The target is a leucine-rich repeat (LRR) protein from Bacteroidota.

Target sequence: MINSAEEFKRLRESESKSEYQRAFTEKASIEICYDILKKYPDLAFWVAQNKTIPIEILYILAEHKNAKVRCMVARKRKIDDFILDKLREDPDEAVRYVLICNTNLSNEKKKLIKTSDSVWLEKQLKEIVENTL

Starting nanobody (VHH) sequence: QVQLQESGGGSVQPGGSLTLSCAASGYTRDIVNTGWFRQAPGKENEGVAAIDTDEIVITYADSVKGRFTISRDNAKDTVYLRMNSLKPEDTAIYYCASLSGFTPLPGPWDYWGQGTQVTVSS

Folding the sequences together gives this model.
Amino acid sequence: MINSAEEFKRLRESESKSEYQRAFTEKASIEICYDILKKYPDLAFWVAQNKTIPIEILYILAEHKNAKVRCMVARKRKIDDFILDKLREDPDEAVRYVLICNTNLSNEKKKLIKTSDSVWLEKQLKEIVENTL
Amino acid sequence: QVQLQESGGGSVQPGGSLTLSCAASGYTRDIVNTGWFRQAPGKENEGVAAIDTDEIVITYADSVKGRFTISRDNAKDTVYLRMNSLKPEDTAIYYCASLSGFTPLPGPWDYWGQGTQVTVSS
């Protein structure tokens, strides 16, 4: 368990595989996640990478200014309706591309992803939906 | 810092099968996505397939869908490309690459292997 924002930063920045893997796999409470995002805003990408991240933190990160952070939200194993609604019309094509490619999102839900502004993205959606028939 | 080593290339007849492996070693902490690219003689490098570290985001080029399967074994830090129903058009050098992002384009990818030759000849 990660017990402070400073511990998360130390683990994430460690050259030791056993330590930086802890930043990826160990739980941090909602309060510690908030503290990391406040004290070390540049670590938001790596907070989103953590496998045990609380869903409430994903809701915050789905509105993050950096599209790379929102892509990390879009790649999560569980995309609930709230996250889908936030990201399906994301202004960044890469965020919507990651949602289209997410194998845990049903084809019915993928059809809700906006592609009207990108011929390339529309093609990607069509190919994934048709090839899973 | 990160080293990628491809293996499993070779020569096969059309319709044959091969499985490529990409073993990662070194400082892999920033890798989110691993992919296969290929370059045929006289052609541009093109994306073939990619898989993220959680096996959630999986992509394939149109030309290989239904024939190729990408998978990974995180205990071994290894990504696999199973290639079935091989065609002469699949003849290329296959490169493994890794990235902390998601793009089909080869340019942004951070780490590259040295490649393994796949030859499909009649």

Each structure here is a prediction, and each reported effect is computed from the predicted interface rather than measured.

The G26Y/R29I/S100P mutant is predicted to bind far more weakly than the starting nanobody, which serves as the template. In the template, CDR1 residue R29 lies against target R12 and Y20 and hydrogen-bonds to the backbone of target E13 and S14, while G26 and S100 make only glancing contact. Isoleucine cannot form those side-chain bonds, but the mutant has no reliable placement, so the cause is uncertain.

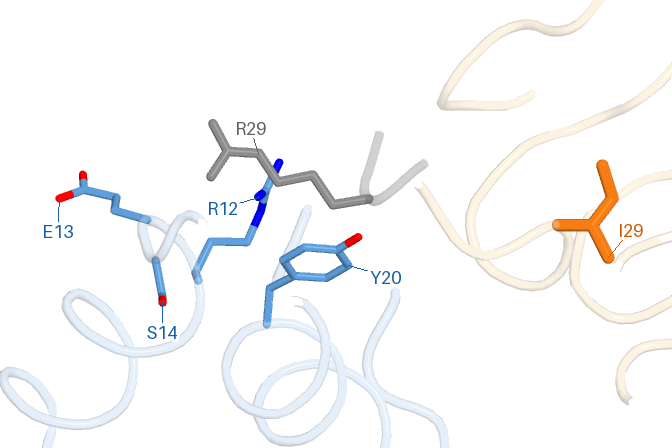
R29I overlaid on the template pose near target R12, E13, S14 and Y20, with the old side chain gray, the new one orange and target residues blue. These views use one predicted model apiece and draw its polar contacts as dashes; the text follows the consensus of the predictions, so the two can differ.

In the prediction, D30L/D54Q/F102Q appears to compromise binding severely. Template D30 in CDR1 forms a salt bridge with target R12, D54 in CDR2 pairs with target K51 and R75, and F102 in CDR3 rests against target R75 and V98. Removing two negative charges and an aromatic ring from this basic surface may explain why no dependable pose emerges.

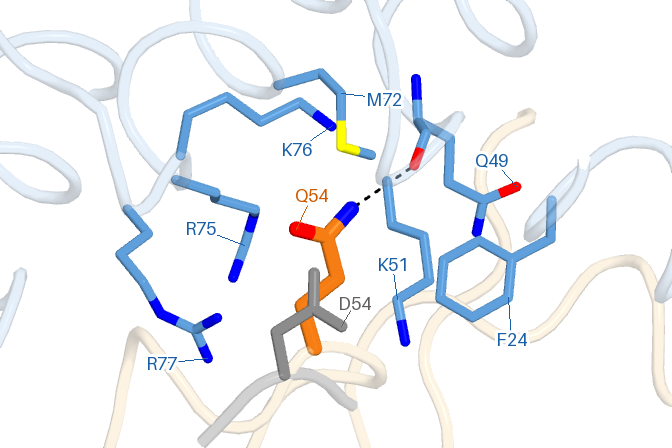
D54Q near target K51, R75 and K76.

For D30Y/D52T/T59M/P104L, the computed consequence is that binding worsens greatly. The mutations remove the salt bridges from binder D30 and D52 to target R12 and R75, respectively, and change the residues facing target C101 and W120. The new contacts are unresolved, but lost charge pairing is again a plausible cause.

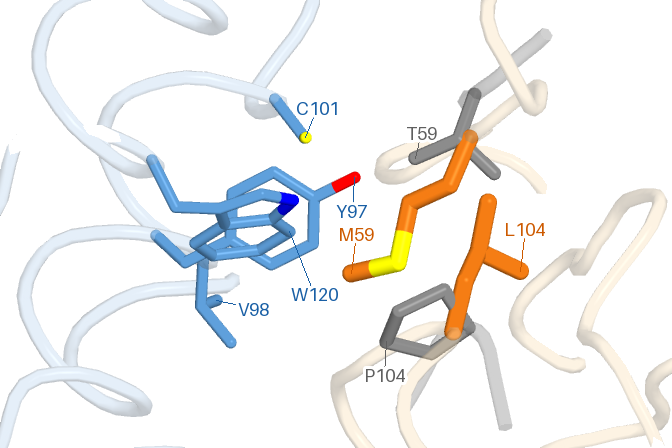
T59M and P104L with target Y97, V98, C101 and W120.

The G26R/V32F/D54E mutant is expected to bind much more weakly than the template. Binder V32 sits against target F45 and R75, where phenylalanine may be too large. Glutamate keeps the charge of D54, but its extra length could disturb pairing with target K51 and R75. The pose is too uncertain to confirm either idea.

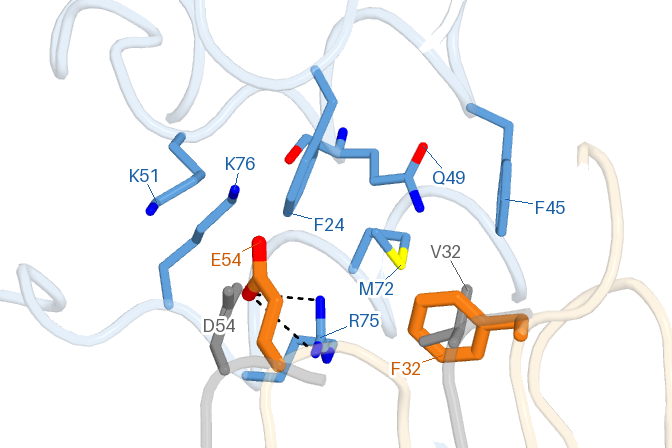
D54E and V32F near target F45, K51 and R75.

As modelled, V32R/T53S/I56R/I58F appears to weaken binding sharply, leaving no clear binding mode. Template I56 and I58 in CDR2 make backbone-to-backbone hydrogen bonds with target T103 and C101. The new arginines replace hydrophobic residues beside target R75 and R77, so charge repulsion may contribute.

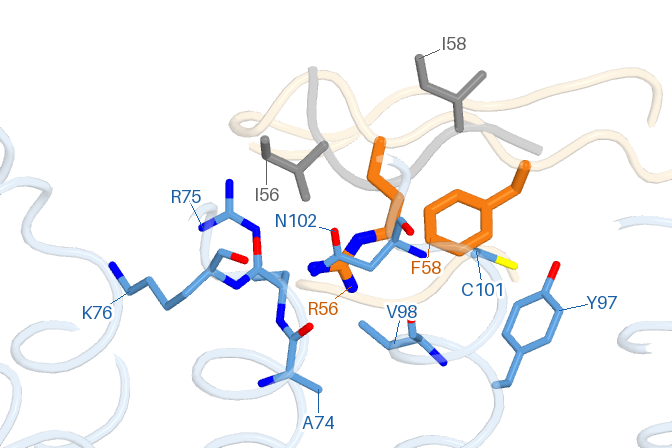
I56R and I58F overlaid on the template pose near target R75, C101 and N102.

With G26A/R29I/I31F, predicted binding falls steeply. These CDR1 mutations again remove the arginine that bonds to the backbone of target E13 and S14, and they enlarge two residues that only brush target Y20 and Q49. Without a trustworthy pose, their roles remain unclear.

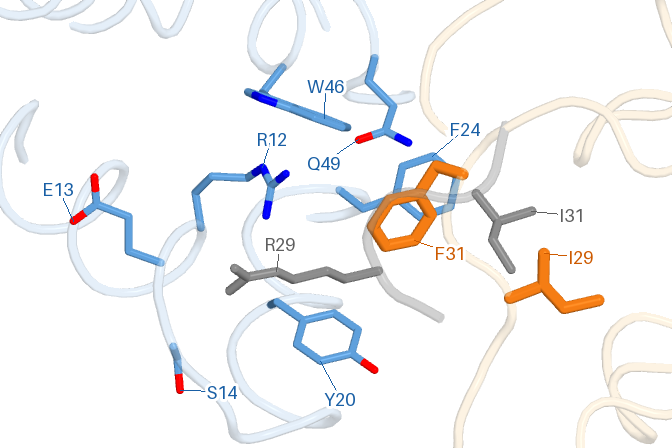
R29I and I31F overlaid on the template pose near target R12, Y20 and Q49.

The G26I/R29S/I56L mutant is predicted to show far weaker binding than the template. Serine lacks the reach of binder R29, and leucine reshapes the side chain lying against target R77 and N102. Like both earlier mutants that change G26 and R29 together, this one cannot be placed reliably, suggesting that glycine's flexibility, arginine's contacts or both matter.

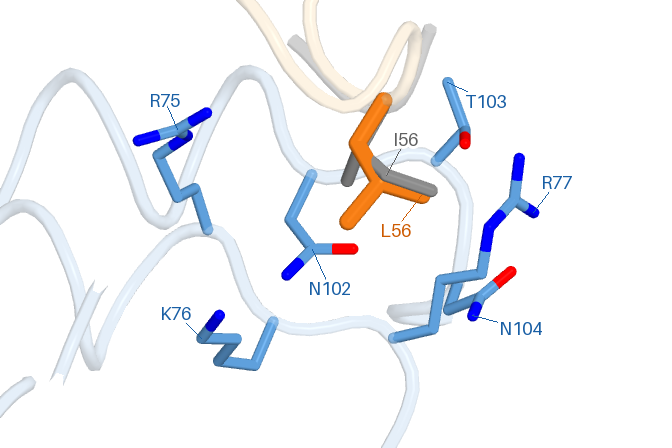
I56L beside target R77, N102 and T103.

As computed, Y27M/D30L/T53W appears to impair binding heavily. Template Y27 contacts target E15 and Y20, D30 pairs with target R12, and T53 hydrogen-bonds to target R75. The mutant's pose is undetermined, but the missing salt bridge and a bulky tryptophan in CDR2 are possible causes.

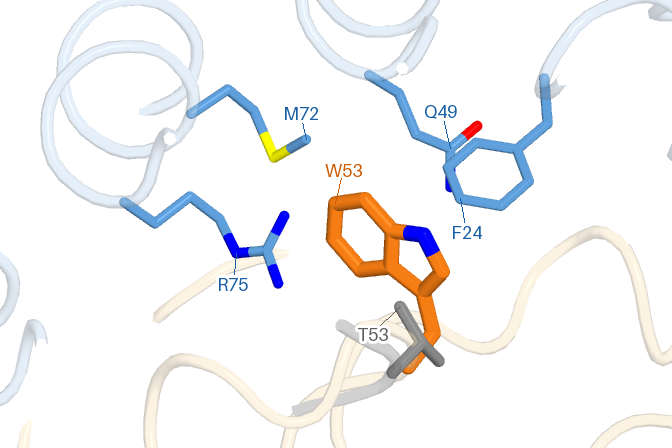
T53W near target Q49, M72 and R75.

For D52E/T53K/I58L/F102L, the modelled result is much poorer binding, with no settled pose. Template D52, T53 and F102 all engage target R75, through a salt bridge, a hydrogen bond and packing, respectively. Lengthening the acid, adding a positive charge and removing the ring may together disrupt this arrangement.

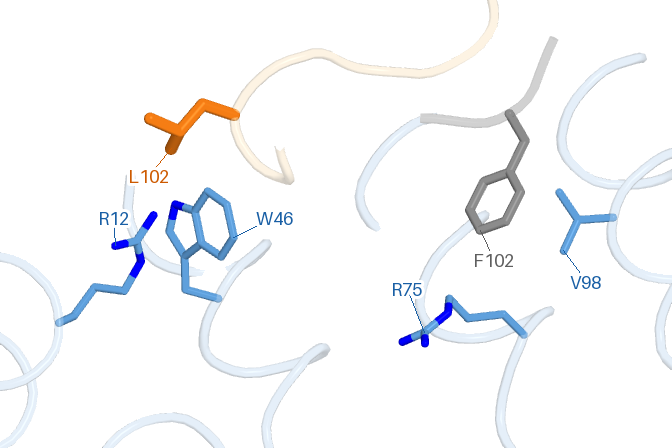
F102L overlaid on the template pose with target R12, W46, R75 and V98.

The T28W/D54W/I56D mutant is predicted to bind far less well than the template. Binder T28 only grazes target Y20, whereas D54 makes salt bridges to target K51 and R75 that tryptophan cannot. An aspartate at position 56, near target R77 in the template, apparently fails to compensate, and no convincing complex forms.

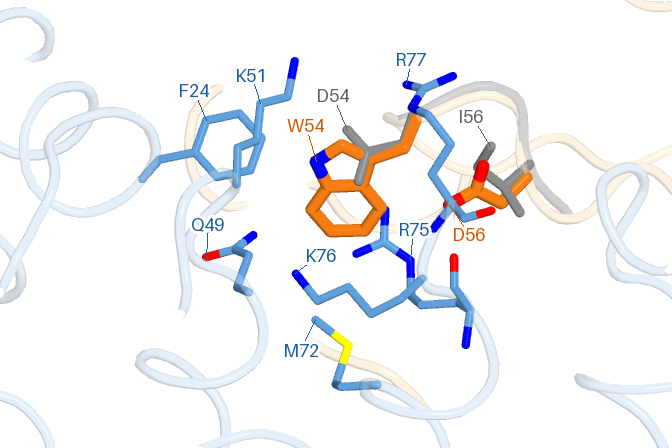
D54W and I56D overlaid on the template pose near target K51, R75 and R77.

In the model, E55S/I56T/V57I/L99D appears to compromise binding. Binder T56 keeps the backbone bonds to target T103 but loses isoleucine's packing against target R77 and N102. That loss may outweigh the contacts I57 adds with target V98 and N102, along with extra packing by binder F102 and P104. Binder S55 remains peripheral and D99 makes no steady contact, though either could act indirectly.

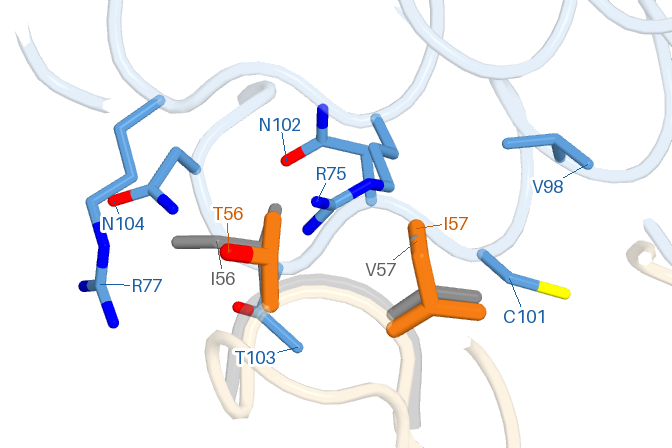
I56T and V57I with target R77, V98, N102 and T103.

With T28L/T53I/T59I/T103Y, predicted binding improves. In CDR3, binder T103 has no steady contact, whereas Y103 lies against target K68, C71 and A94 and hydrogen-bonds to target D92. Binder I59 reaches target Y97 as well as C101, P104 gains packing, and L28 stays peripheral. The added packing probably offsets the losses, which include hydrogen bonds from binder T53 to target R75 and from R29 to target E13 and S14. This mutant becomes the template.

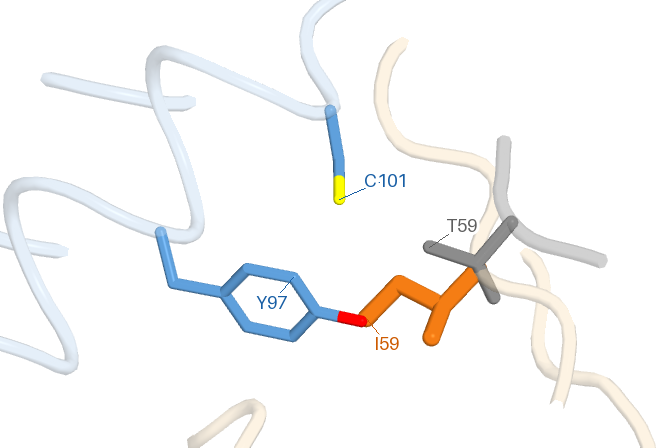
T59I beside target Y97 and C101.

The D30Y/I53T/I59M mutant is expected to bind far more weakly than the new template, and its pose is unreliable. It restores the original T53, replaces the isoleucine facing target Y97 and C101, and removes the acid that pairs with target R12. Each mutant lacking binder D30 fares badly, which implicates that salt bridge without isolating it.

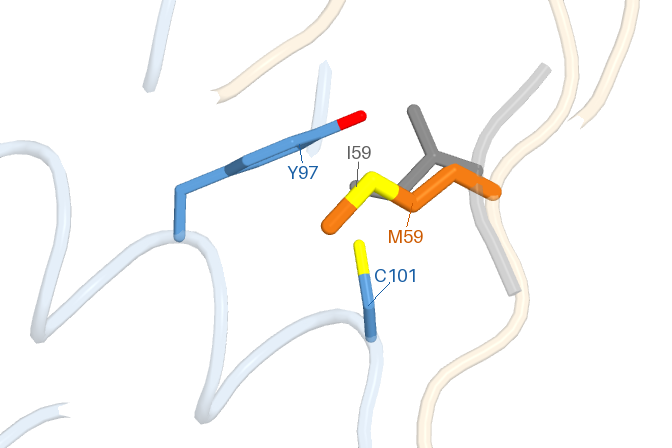
I59M beside target Y97 and C101.

As computed, Y27N/E55T/G107T appears to boost binding. Binder Y27 lies against target E15 and Y20 and, in this template, bonds to the backbone of target S14, whereas N27 only skims E15 and Y20. Nearby, binder R29 gains packing and a hydrogen bond with target E13, perhaps because CDR1 settles differently. Binder T55 and T107 add no contacts, so the structure explains the gain only partly. All three mutations are carried forward.

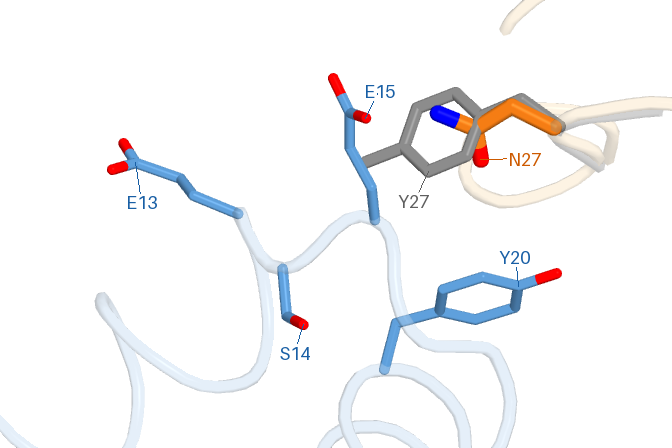
Y27N near target E13, S14, E15 and Y20.

For N33L/L99Q/P106G, the predicted consequence is stronger binding. None of these CDR1 and CDR3 positions steadily touches the target before or after mutation, so the effect may arise through loop shape. Elsewhere, binder V32, I58 and Y103 gain contacts with target R75, C101 and C71, respectively, while I56 and P104 lose some packing. This mutant becomes the template.

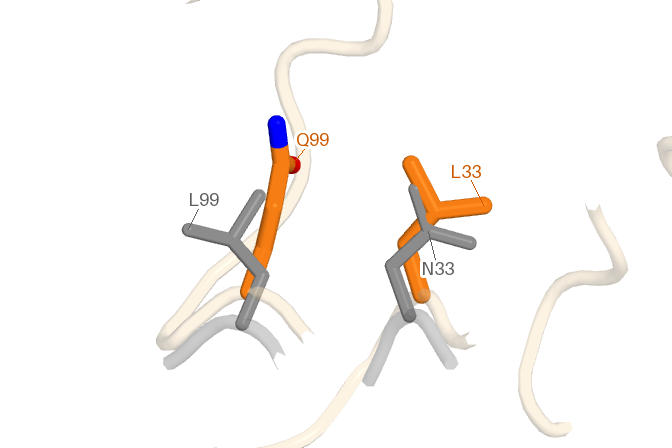
N33L and L99Q, with no target residue close enough to be drawn.

The L28I/D52K/G101Y mutant is predicted to show much weaker binding than the template. D52K turns a salt-bridge partner of target R75 into a like charge, and G101Y puts a large ring where glycine just reaches target F45 and W46. Repulsion and crowding are both plausible, though the new contacts cannot be established.

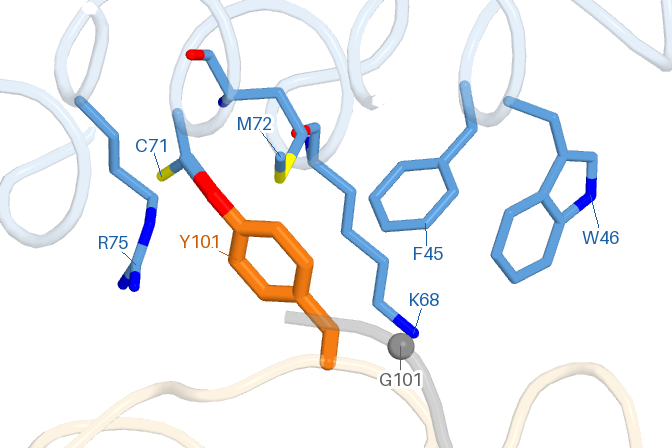
G101Y near target F45, W46, M72 and R75.

In the prediction, L28I/G101A/Y103F/L105I appears to reduce binding greatly. Binder F103 still lies against target K68, C71 and A94 but lacks the hydroxyl that bonds to target D92. Binder A101 now meets target K68, V32 loses contact with target R75, and I28 and I105 keep their predecessors' partners. The lost hydrogen bond or reduced flexibility at position 101 may be responsible, and the template is retained.

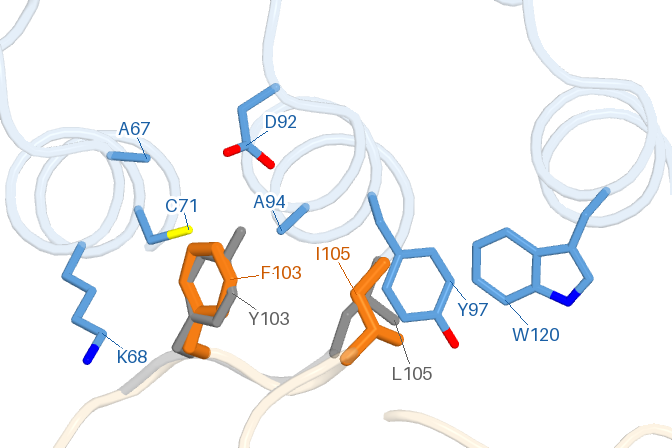
Y103F and L105I with target K68, C71, D92, Y97 and W120.

The best design carries Y27N, T28L, N33L, T53I, E55T, T59I, L99Q, T103Y, P106G and G107T. Its interface is confidently modelled, and it is predicted to bind far better than the starting nanobody.

Final sequence: QVQLQESGGGSVQPGGSLTLSCAASGNLRDIVLTGWFRQAPGKENEGVAAIDIDTIVIIYADSVKGRFTISRDNAKDTVYLRMNSLKPEDTAIYYCASQSGFYPLGTPWDYWGQGTQVTVSS

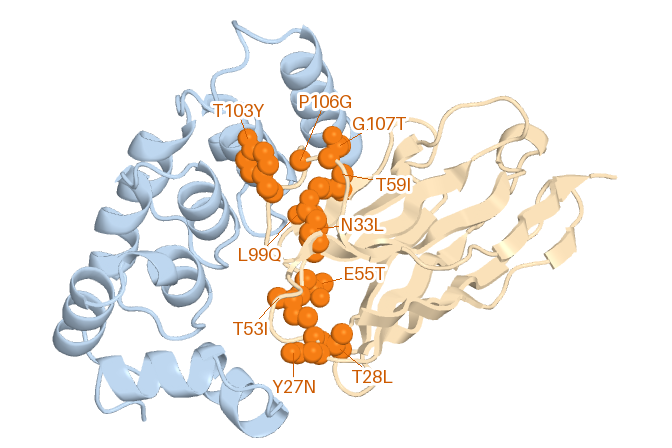
The final complex, with the target pale blue, the binder pale orange and side chains that differ from the start as orange spheres.

The predictions favor a binder that meets this target's arginines with short acidic side chains: D30 for target R12, and D52 and D54 for target R75. Binder V32, V57 and the aromatic F102 also pack around R75, while R29 bonds to the backbone of target E13 and S14. In CDR2, they favor hydrophobic I56 and I58, whose backbones pair with target T103 and C101, and I59 against target Y97. In CDR3, they favor Y103, which combines ring packing with a hydrogen bond to target D92, followed by nonpolar P104 against target V98 and L105 against target Y97 and W120.

The predictions disfavor mutants that replace those aspartates, alter G26 and R29 together, enlarge G101, or bring positive charge or a new aromatic ring near target R75. Positions with little direct contact can still help, presumably by shaping the loops. Because every mutant combines several mutations, these preferences for individual residues remain inferences.